The target was the eukaryotic protein translation factor SUI1 homolog: MVDSDIQIPTSFDPFAEAEITDATGSTKEYVHIRIQQRNGRKSLTTVQGLKKELSYDKILKDLKKALCCNGTVVNDKELGKVIQLQGDQRKNVSTFIVQAGIVKKDQIKVHNF

The starting binder was a 124-residue nanobody: QVQLQESGGGLVQPGSSLRLSCAASGFPFSSFNMHWVRQAPGKGPEWVSSISGGGGTINYATSVKGRFSISRDNPSKTLYLQMNSLRPEDSAVYYCARTTPYFPDYSAEDADYRGQGTQVTVSS

Here is the predicted structure of the unmutated complex.
């Protein structure tokens, strides 16, 4: 097996140019989407790490409408603002925030558990 | 599938006018704030103007205020920049960009650029 073929990501393309500027101009920060079990059966989905400058109240309002779920924004002294959504919304919220242009797909980490 | 395509640039003399267009597709155009940003050779990008999704809020860089006019036509998904009284320092590649409506300001800092730009050259 020839070692050079492992390096051939070039056989393609893609070099999404916006990502190149990312590597130079910013510190990587991730948006973390987690599921949290509560006493009883209902789960919560949490979204941590969105930029502080965003309008969280507007995001929450639109998320609740689009996902047909309850939710709130909590202020944590160390984590900052965290969006909480009723139920397991991990897939739905990650799709929403990418399509809404709030974060890029590669900046999201979806955690199991 | 998100596309932004700029057009309408050209080579003109000082004092002339040009009208730039940006055709948008693949996203809910009327929900996004839109911007014009320009980049001259060897320089970083310079913000020019912004317009909110509904068109109700418009801002200009001081260097173009009074000479340039931004507008949008949401049914046709098109952004415009009317440039009057062009000067040699306006020569640049002009790009349109979008930002999520969830940022409360009109900065192009987090703007999403998808087009190739359109060249404007102002020379005597």
């Amino acid at each position: 097996m020839v070692d050079s073929d492992i390096q051939i990501p070039t056989s393609f393309d893609p070099f999404a140019e916006a990502e190149i500027t990312d590597a130079t101009g910013s510190t990587k920060e991730y948006v973390h989407i987690r599921i949290q079990q509560r006493n009883g059966r209902k789960s919560l989905t949490t979204v941590q790490g969105l930029k502080k400058e965003l309008s969280y109240d507007k995001i929450l309002k639109d998320l609740k409408k689009a996902l047909c779920c309850n939710g709130t924004v909590v202020n944590d002294k160390e984590l900052g603002k965290v969006i909480q959504l009723q139920g397991d919304q991990r897939k739905n919220v990650s799709t929403f925030i990418v399509q809404a242009g709030i974060v890029k797909k590669d900046q999201i980490k979806v955690h199991n558990f | 599938q998100v596309q932004l395509q700029e057009s309408g640039g050209g080579l003109v003399q000082p004092g002339s006018s040009l009208r730039l267009s940006c055709a948008a597709s693949g996203f809910p155009f009327s929900s996004f704030n839109m911007h014009w940003v320009r980049q001259a050779p060897g320089k970083g990008p310079e913000w020019v103007s912004s317009i909110s999704g509904g068109g109700g809020t418009i801002n200009y860089a001081t260097s173009v205020k009074g000479r340039f006019s931004i507008s949008r036509d949401n049914p046709s998904k098109t952004l415009y920049l009317q440039m009057n009284s062009l000067r040699p320092e306006d020569s640049a590649v002009y790009y349109c960009a979008r930002t999520t409506p969830y940022f409360p300001d009109y900065s192009a800092e987090d703007a999403d650029y998808r087009g190739q730009g359109t060249q404007v050259t102002v020379s005597s």

The site combined the target's helical residues K58, I59, D62 and A100 with its loop residues K51, E53, L54, S55, G101 and I102. The nanobody engaged it mainly through CDR3, with help from CDR1. Numbering is sequential along each chain and follows no antibody scheme. All structures and binding outcomes here were computed, and none was measured. Each step was compared with the working design, the best so far, which at first was the starting nanobody.

## Step 1: P101I

Binder P101, in CDR3, only grazed target K58 and A100. With P101I, predicted affinity diminished versus the working design. The variant had no reliable pose, but a greasy side chain may have been a poor neighbour for the charged lysine.

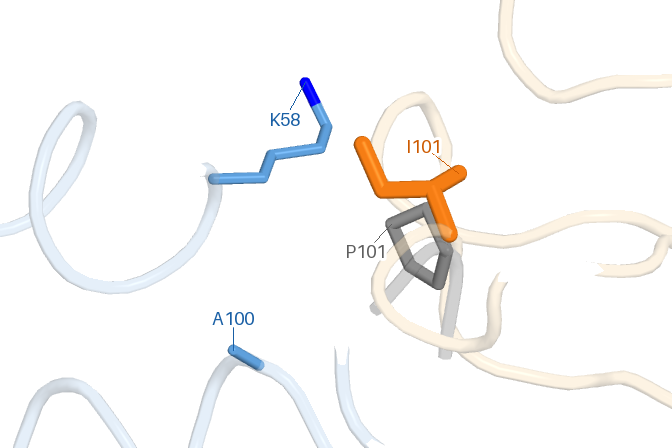
P101I, with the old side chain gray, the new one orange, and target K58 and A100 blue. Here and below, any dashes link polar atoms that lie close in one sampled model; the text follows the consensus of the predictions, so the two can differ.

## Step 2: T100F/P101Y/Y102F

These mutations replaced the proline and both its neighbours. Binder T100 hydrogen-bonded to the backbone of target A100 and rested against G101 and I102. Binder Y102 lay among target K58, I59, D62, A100 and I102, with a hydrogen bond to D62 and a backbone-to-backbone bond to S55.

The variant was dropped, as it was predicted to bind far worse. It could not be placed with confidence. Both bonding hydroxyls were gone and bulk had been added, so no single mutation could be blamed.

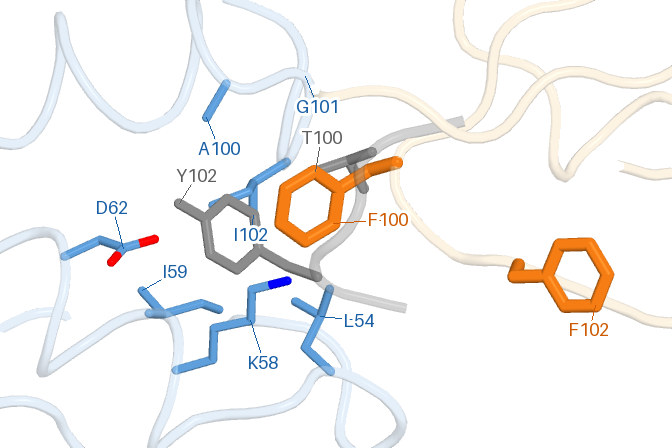
Y102F and T100F, overlaid on the earlier pose near target D62, A100 and I102.

## Step 3: P101E/Y102K/P104I

Alongside P101 and the closely packed Y102, this step changed binder P104, which brushed target E53. The variant's affinity was estimated to be far lower than the working design's. No dependable pose emerged. Lysine probably fitted poorly where the ring had met two isoleucines, though either proline mutation could have contributed.

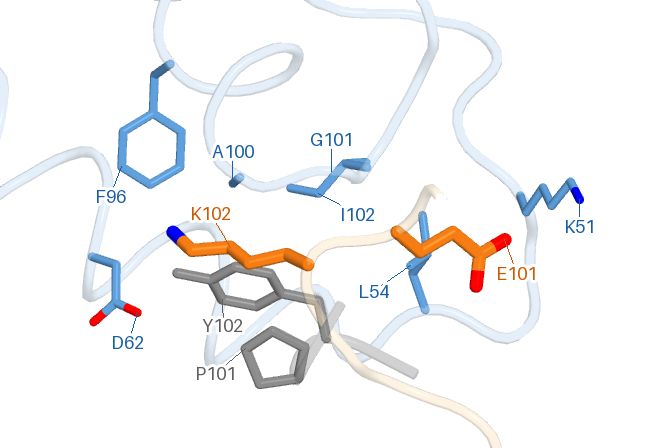
Y102K and P101E, overlaid on the earlier pose near target D62 and I102.

## Step 4: T100V

The binder was altered by T100V, at the threonine bonded to the backbone of target A100. Its predicted grip was greatly loosened, and its placement became uncertain. Valine has nearly the shape of threonine, with a methyl in place of the hydroxyl, so the missing hydrogen bond was the likely cause.

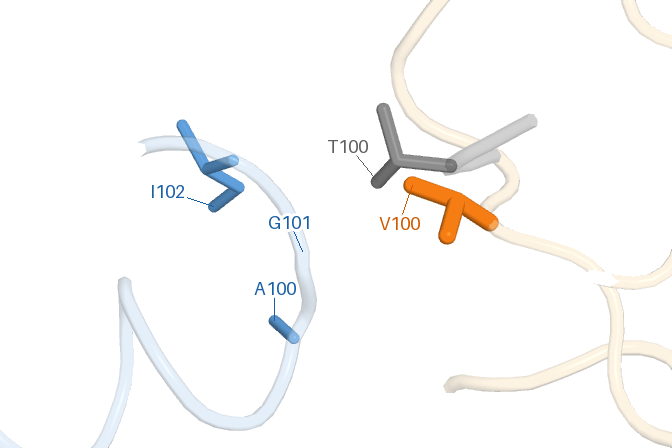
T100V beside target A100, G101 and I102.

## Step 5: F32H/Y102F/F103L

Binder F32, in CDR1, leaned on target A100, binder Y102 bonded to target D62, and binder F103 covered target K51, E53 and L54. With all three mutated, predicted affinity fell sharply. No trustworthy pose was found, but losing a hydroxyl and some hydrophobic surface together was a plausible cause.

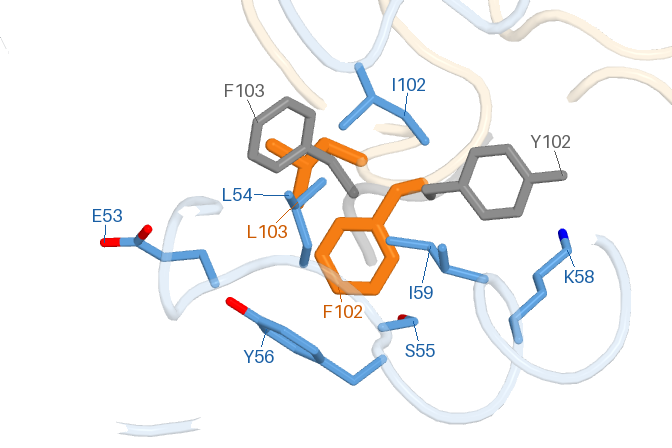
Y102F and F103L, overlaid on the earlier pose near target L54, S55 and I59.

## Step 6: Y102L/F103Y/D110E

The adjacent rings Y102 and F103 changed along with binder D110, which formed a salt bridge with target K51. Expected to bind far worse, the variant was discarded. Its contacts could not be assigned. Leucine could not supply the tyrosine's bond to target D62, which may have been part of the cost.

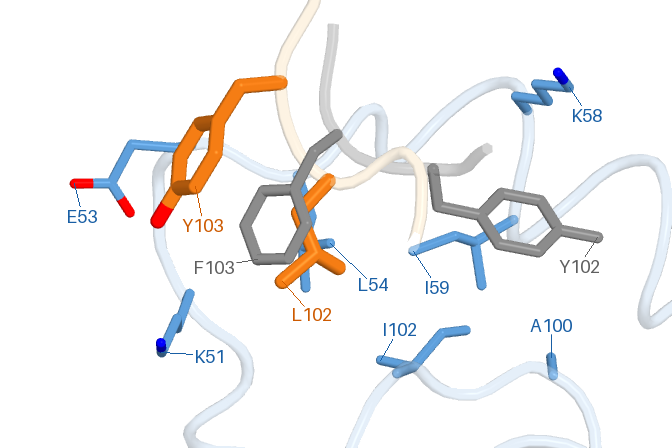
Y102L and F103Y, overlaid on the earlier pose near target E53, L54 and I59.

## Step 7: T100M/P101W/P104H

Binder T100 held the backbone of target A100, while the two prolines touched the target only lightly. Estimated affinity for this variant was far below the working design's, with no credible pose. As in step 4, the threonine hydroxyl was lost, and the larger side chains may also have crowded the site.

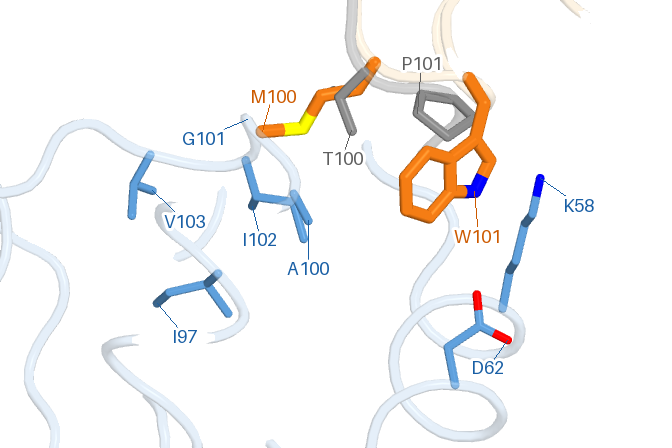
P101W and T100M, overlaid on the earlier pose near target K58, A100 and G101.

## Step 8: F103Y

F103Y added a hydroxyl to the binder ring lying on target K51, E53 and L54. The modelled grip stayed about as it was, and the mutation was not carried forward. In a shifted pose, the tyrosine kept target E53 and L54 but left K51. Either ring apparently suited this loop.

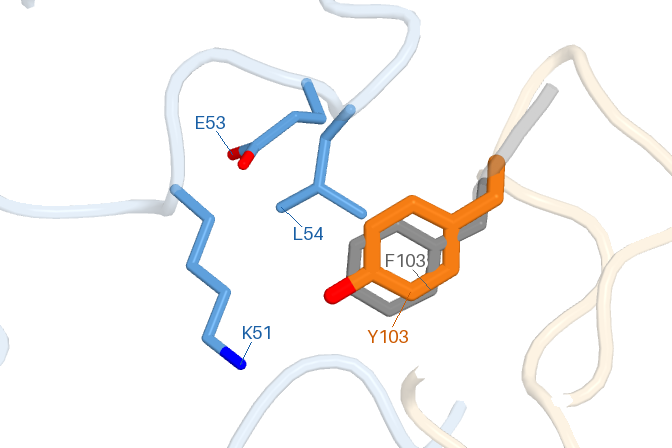
F103Y beside target K51, E53 and L54.

## Step 9: F32Y/F103Y/P104L

F103Y was combined with mutations at binder F32, which met target A100, and binder P104, which skimmed target E53. Predicted affinity dropped steeply, and the pose was unresolved. Since F103Y alone had been tolerated, suspicion fell on the other two mutations or on the combination.

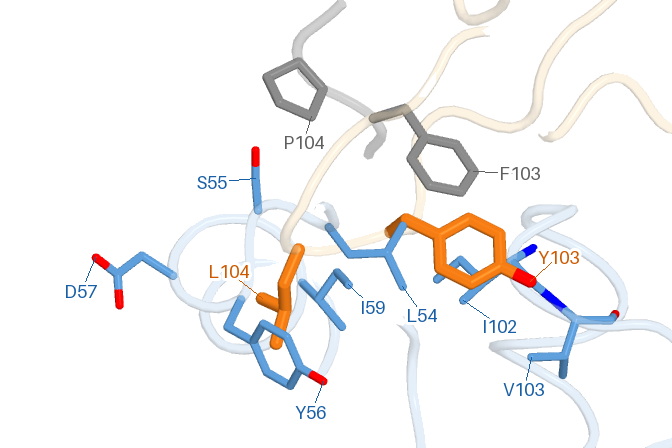
F103Y and P104L, overlaid on the earlier pose near target L54, S55 and Y56.

## Step 10: P101L

Leucine replaced the binder proline that lay just within reach of target K58 and A100. The variant was set aside, with much weaker predicted binding and no reliable pose. Together with P101I, this suggested that aliphatic bulk was unwelcome here.

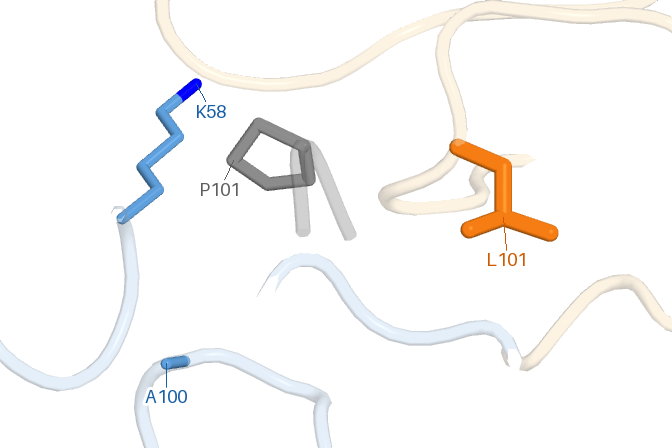
P101L, overlaid on the earlier pose near target K58 and A100.

## Step 11: T100Q/P101D/D110E

Binder T100 bonded to target A100, P101 grazed target K58, and D110 paired with target K51. The variant's affinity was estimated to be much lower than the working design's. No firm contacts could be read. Glutamine can donate a hydrogen bond, but may have been too long to replace threonine, and the other mutations were not isolated.

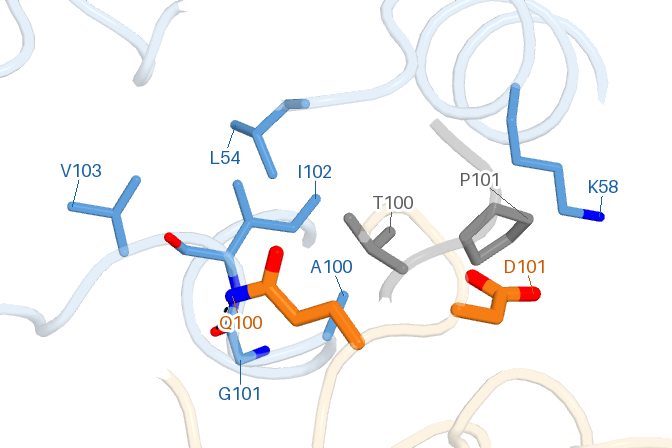
T100Q and P101D near target K58, A100 and G101.

## Step 12: P101Q

P101Q altered the binder at its light contact with target K58 and A100. The predicted grip tightened, and this variant became the working design.

Binder Q101 packed against target K58 and hydrogen-bonded to it. Glutamine probably suited the lysine because its methylenes could lie along the stem while its amide offered a polar partner, which isoleucine and leucine lacked. The pose shifted, and the gain came despite losing the salt bridge from binder D110 to target K51.

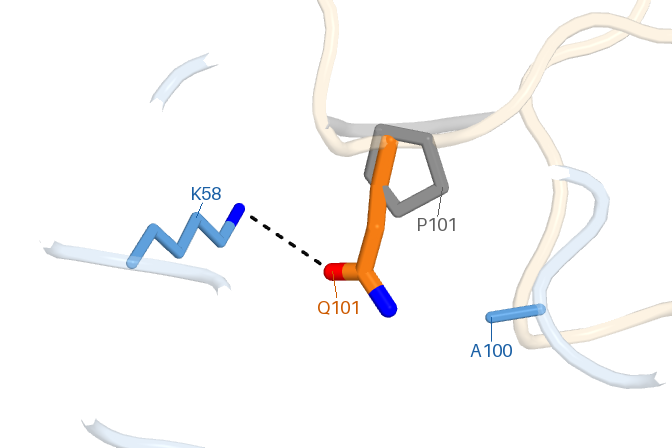
P101Q beside target K58 and A100.

## Step 13: Y102L/F103W/P104K

Binder Y102 had kept its contacts and added a bond from its backbone to target S55. Binder F103 still covered target K51, E53 and L54, and P104 brushed target E53 and S55. Mutating all three greatly diminished predicted affinity and left no dependable pose. Loss of the tyrosine was again a plausible but unproven cause.

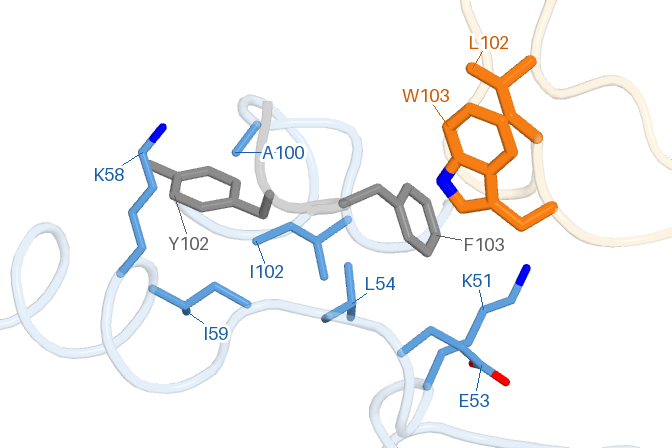
Y102L and F103W, overlaid on the earlier pose near target E53, L54 and I59.

## Step 14: F32L/T100S/Y102E

Binder F32 and T100 both met target A100 and G101, while Y102 bonded to target D62. The variant was rejected, being computed to bind far worse. Its position was uncertain. Serine kept a hydroxyl, but glutamate may have been repelled by target D62, and two aromatic rings were gone.

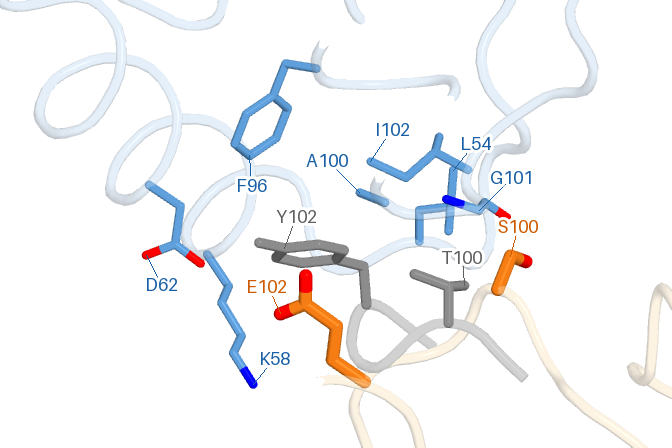
Y102E and T100S, overlaid on the earlier pose near target D62, A100 and G101.

## Step 15: R98L/Y102W/F103L

Binder R98, which just reached target G101, changed together with the two packed rings Y102 and F103. Estimated affinity was lower than the working design's.

The nanobody took a different pose, in which its L98 grazed target E53, its W102 grazed target P9, and its L103 had no lasting partner. Tryptophan may have been too large for the tyrosine's place, although it was not tested alone.

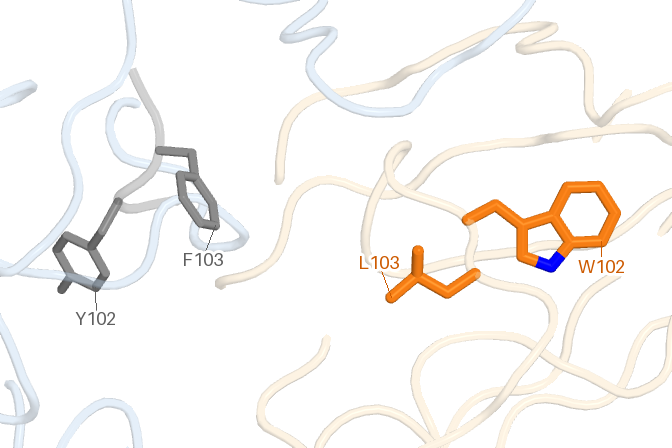
Y102W and F103L, with the old binder laid onto the new pose.

## Step 16: E109S

E109S altered a CDR3 residue with no consistent target contact. The binder's predicted grip was essentially unchanged, so the working design kept E109. The pose shifted and the serine packed against target F12, a contact that brought no evident net benefit.

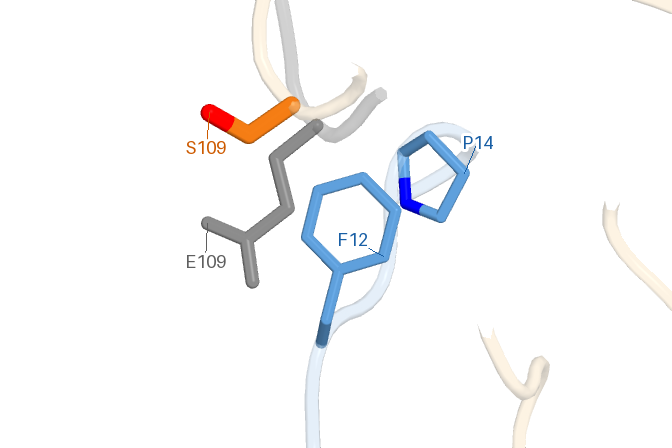
E109S near target F12 and P14, with the old binder laid onto the new pose.

## Step 17: F103Y/Y106M/E109S

Binder F103 lay on target K51, E53 and L54, whereas binder Y106 and E109 had no steady partners. Predicted affinity improved, and all three mutations joined P101Q in the working design.

In the shifted pose, binder Y103 rested on target E53 and L54, S109 brushed target F12, and M106 made no persistent contact. These contacts did not explain the gain. F103Y and E109S had each been neutral alone, which pointed to Y106M or a joint effect, but Y106M was never isolated.

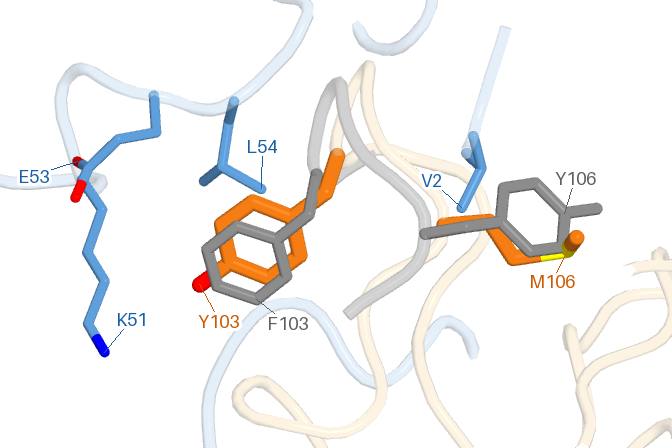
F103Y and Y106M near target V2, E53 and L54, with the old binder laid onto the new pose.

## Step 18: P28T/Y103F/A111L

Binder P28, in CDR1, lightly touched target Q99, binder Y103 lay on target E53 and L54, and binder A111 skimmed target P14. The variant was dropped, with far weaker predicted binding and no trustworthy pose. Phenylalanine had served at 103 before, so the other mutations or the combination seemed likelier causes.

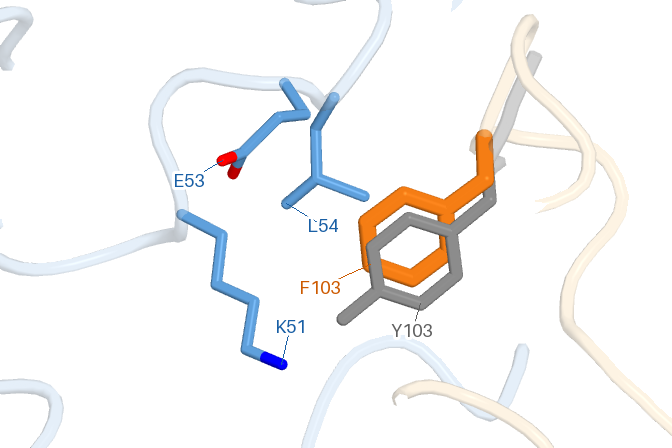
Y103F beside target K51, E53 and L54.

## Step 19: Q101P

Proline returned in place of the binder glutamine that packed against and bonded to target K58. The variant's affinity was estimated to be lower than the working design's, so Q101 stayed.

As the pose shifted, binder P101 made a backbone hydrogen bond to target K58, and D110 regained its salt bridge with target K51, but binder R114 lost its packing against target F15. The comparison suggested that glutamine, with the pose it supported, was worth more than that salt bridge.

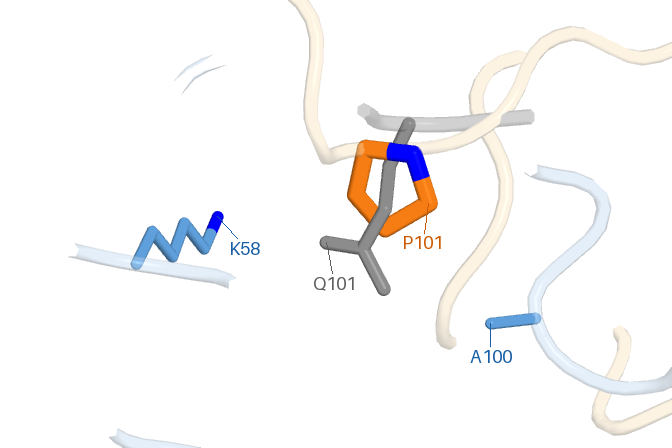
Q101P beside target K58 and A100.

## The resulting design

The overall best design, from step 17, carried P101Q/F103Y/Y106M/E109S: QVQLQESGGGLVQPGSSLRLSCAASGFPFSSFNMHWVRQAPGKGPEWVSSISGGGGTINYATSVKGRFSISRDNPSKTLYLQMNSLRPEDSAVYYCARTTQYYPDMSASDADYRGQGTQVTVSS

It was predicted to bind far better than the start, with moderate confidence in the modelled interface. Beyond the central contacts, binder D112 and Y113 met target K104, through a backbone hydrogen bond and packing respectively. In the binder's framework, P45 lay against target S11 and F12, and R114 against target F15.

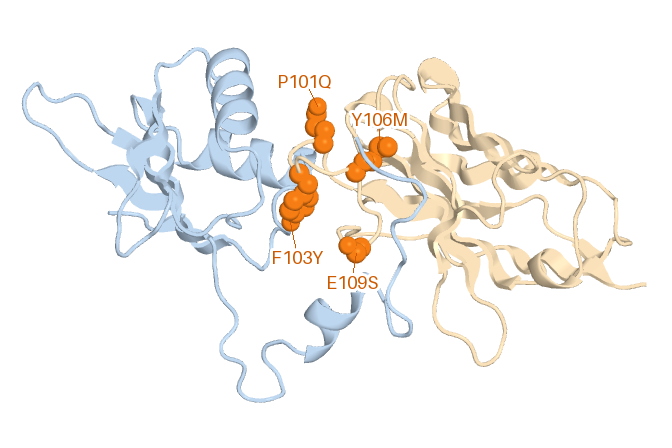
The final complex, with the target pale blue, the binder pale orange, and side chains that differ from the start as orange spheres.

The predictions favored an interface carried by binder positions 100 to 103. They preferred threonine at 100, bonding to the backbone of target A100, and glutamine at 101, pairing with target K58. Tyrosine at 102 combined broad packing with a bond to target D62, and every variant lacking it fared worse, though always with other mutations present. At 103, either phenylalanine or tyrosine covered target E53 and L54. Binder F32 added packing on target A100 and G101, while M106 and S109 were favored only as a set with Y103.

The predictions argued against removing the hydroxyl at 100, placing aliphatic bulk at 101, or replacing several central residues at once. They also favored keeping binder Q101 over recovering the salt bridge to target K51.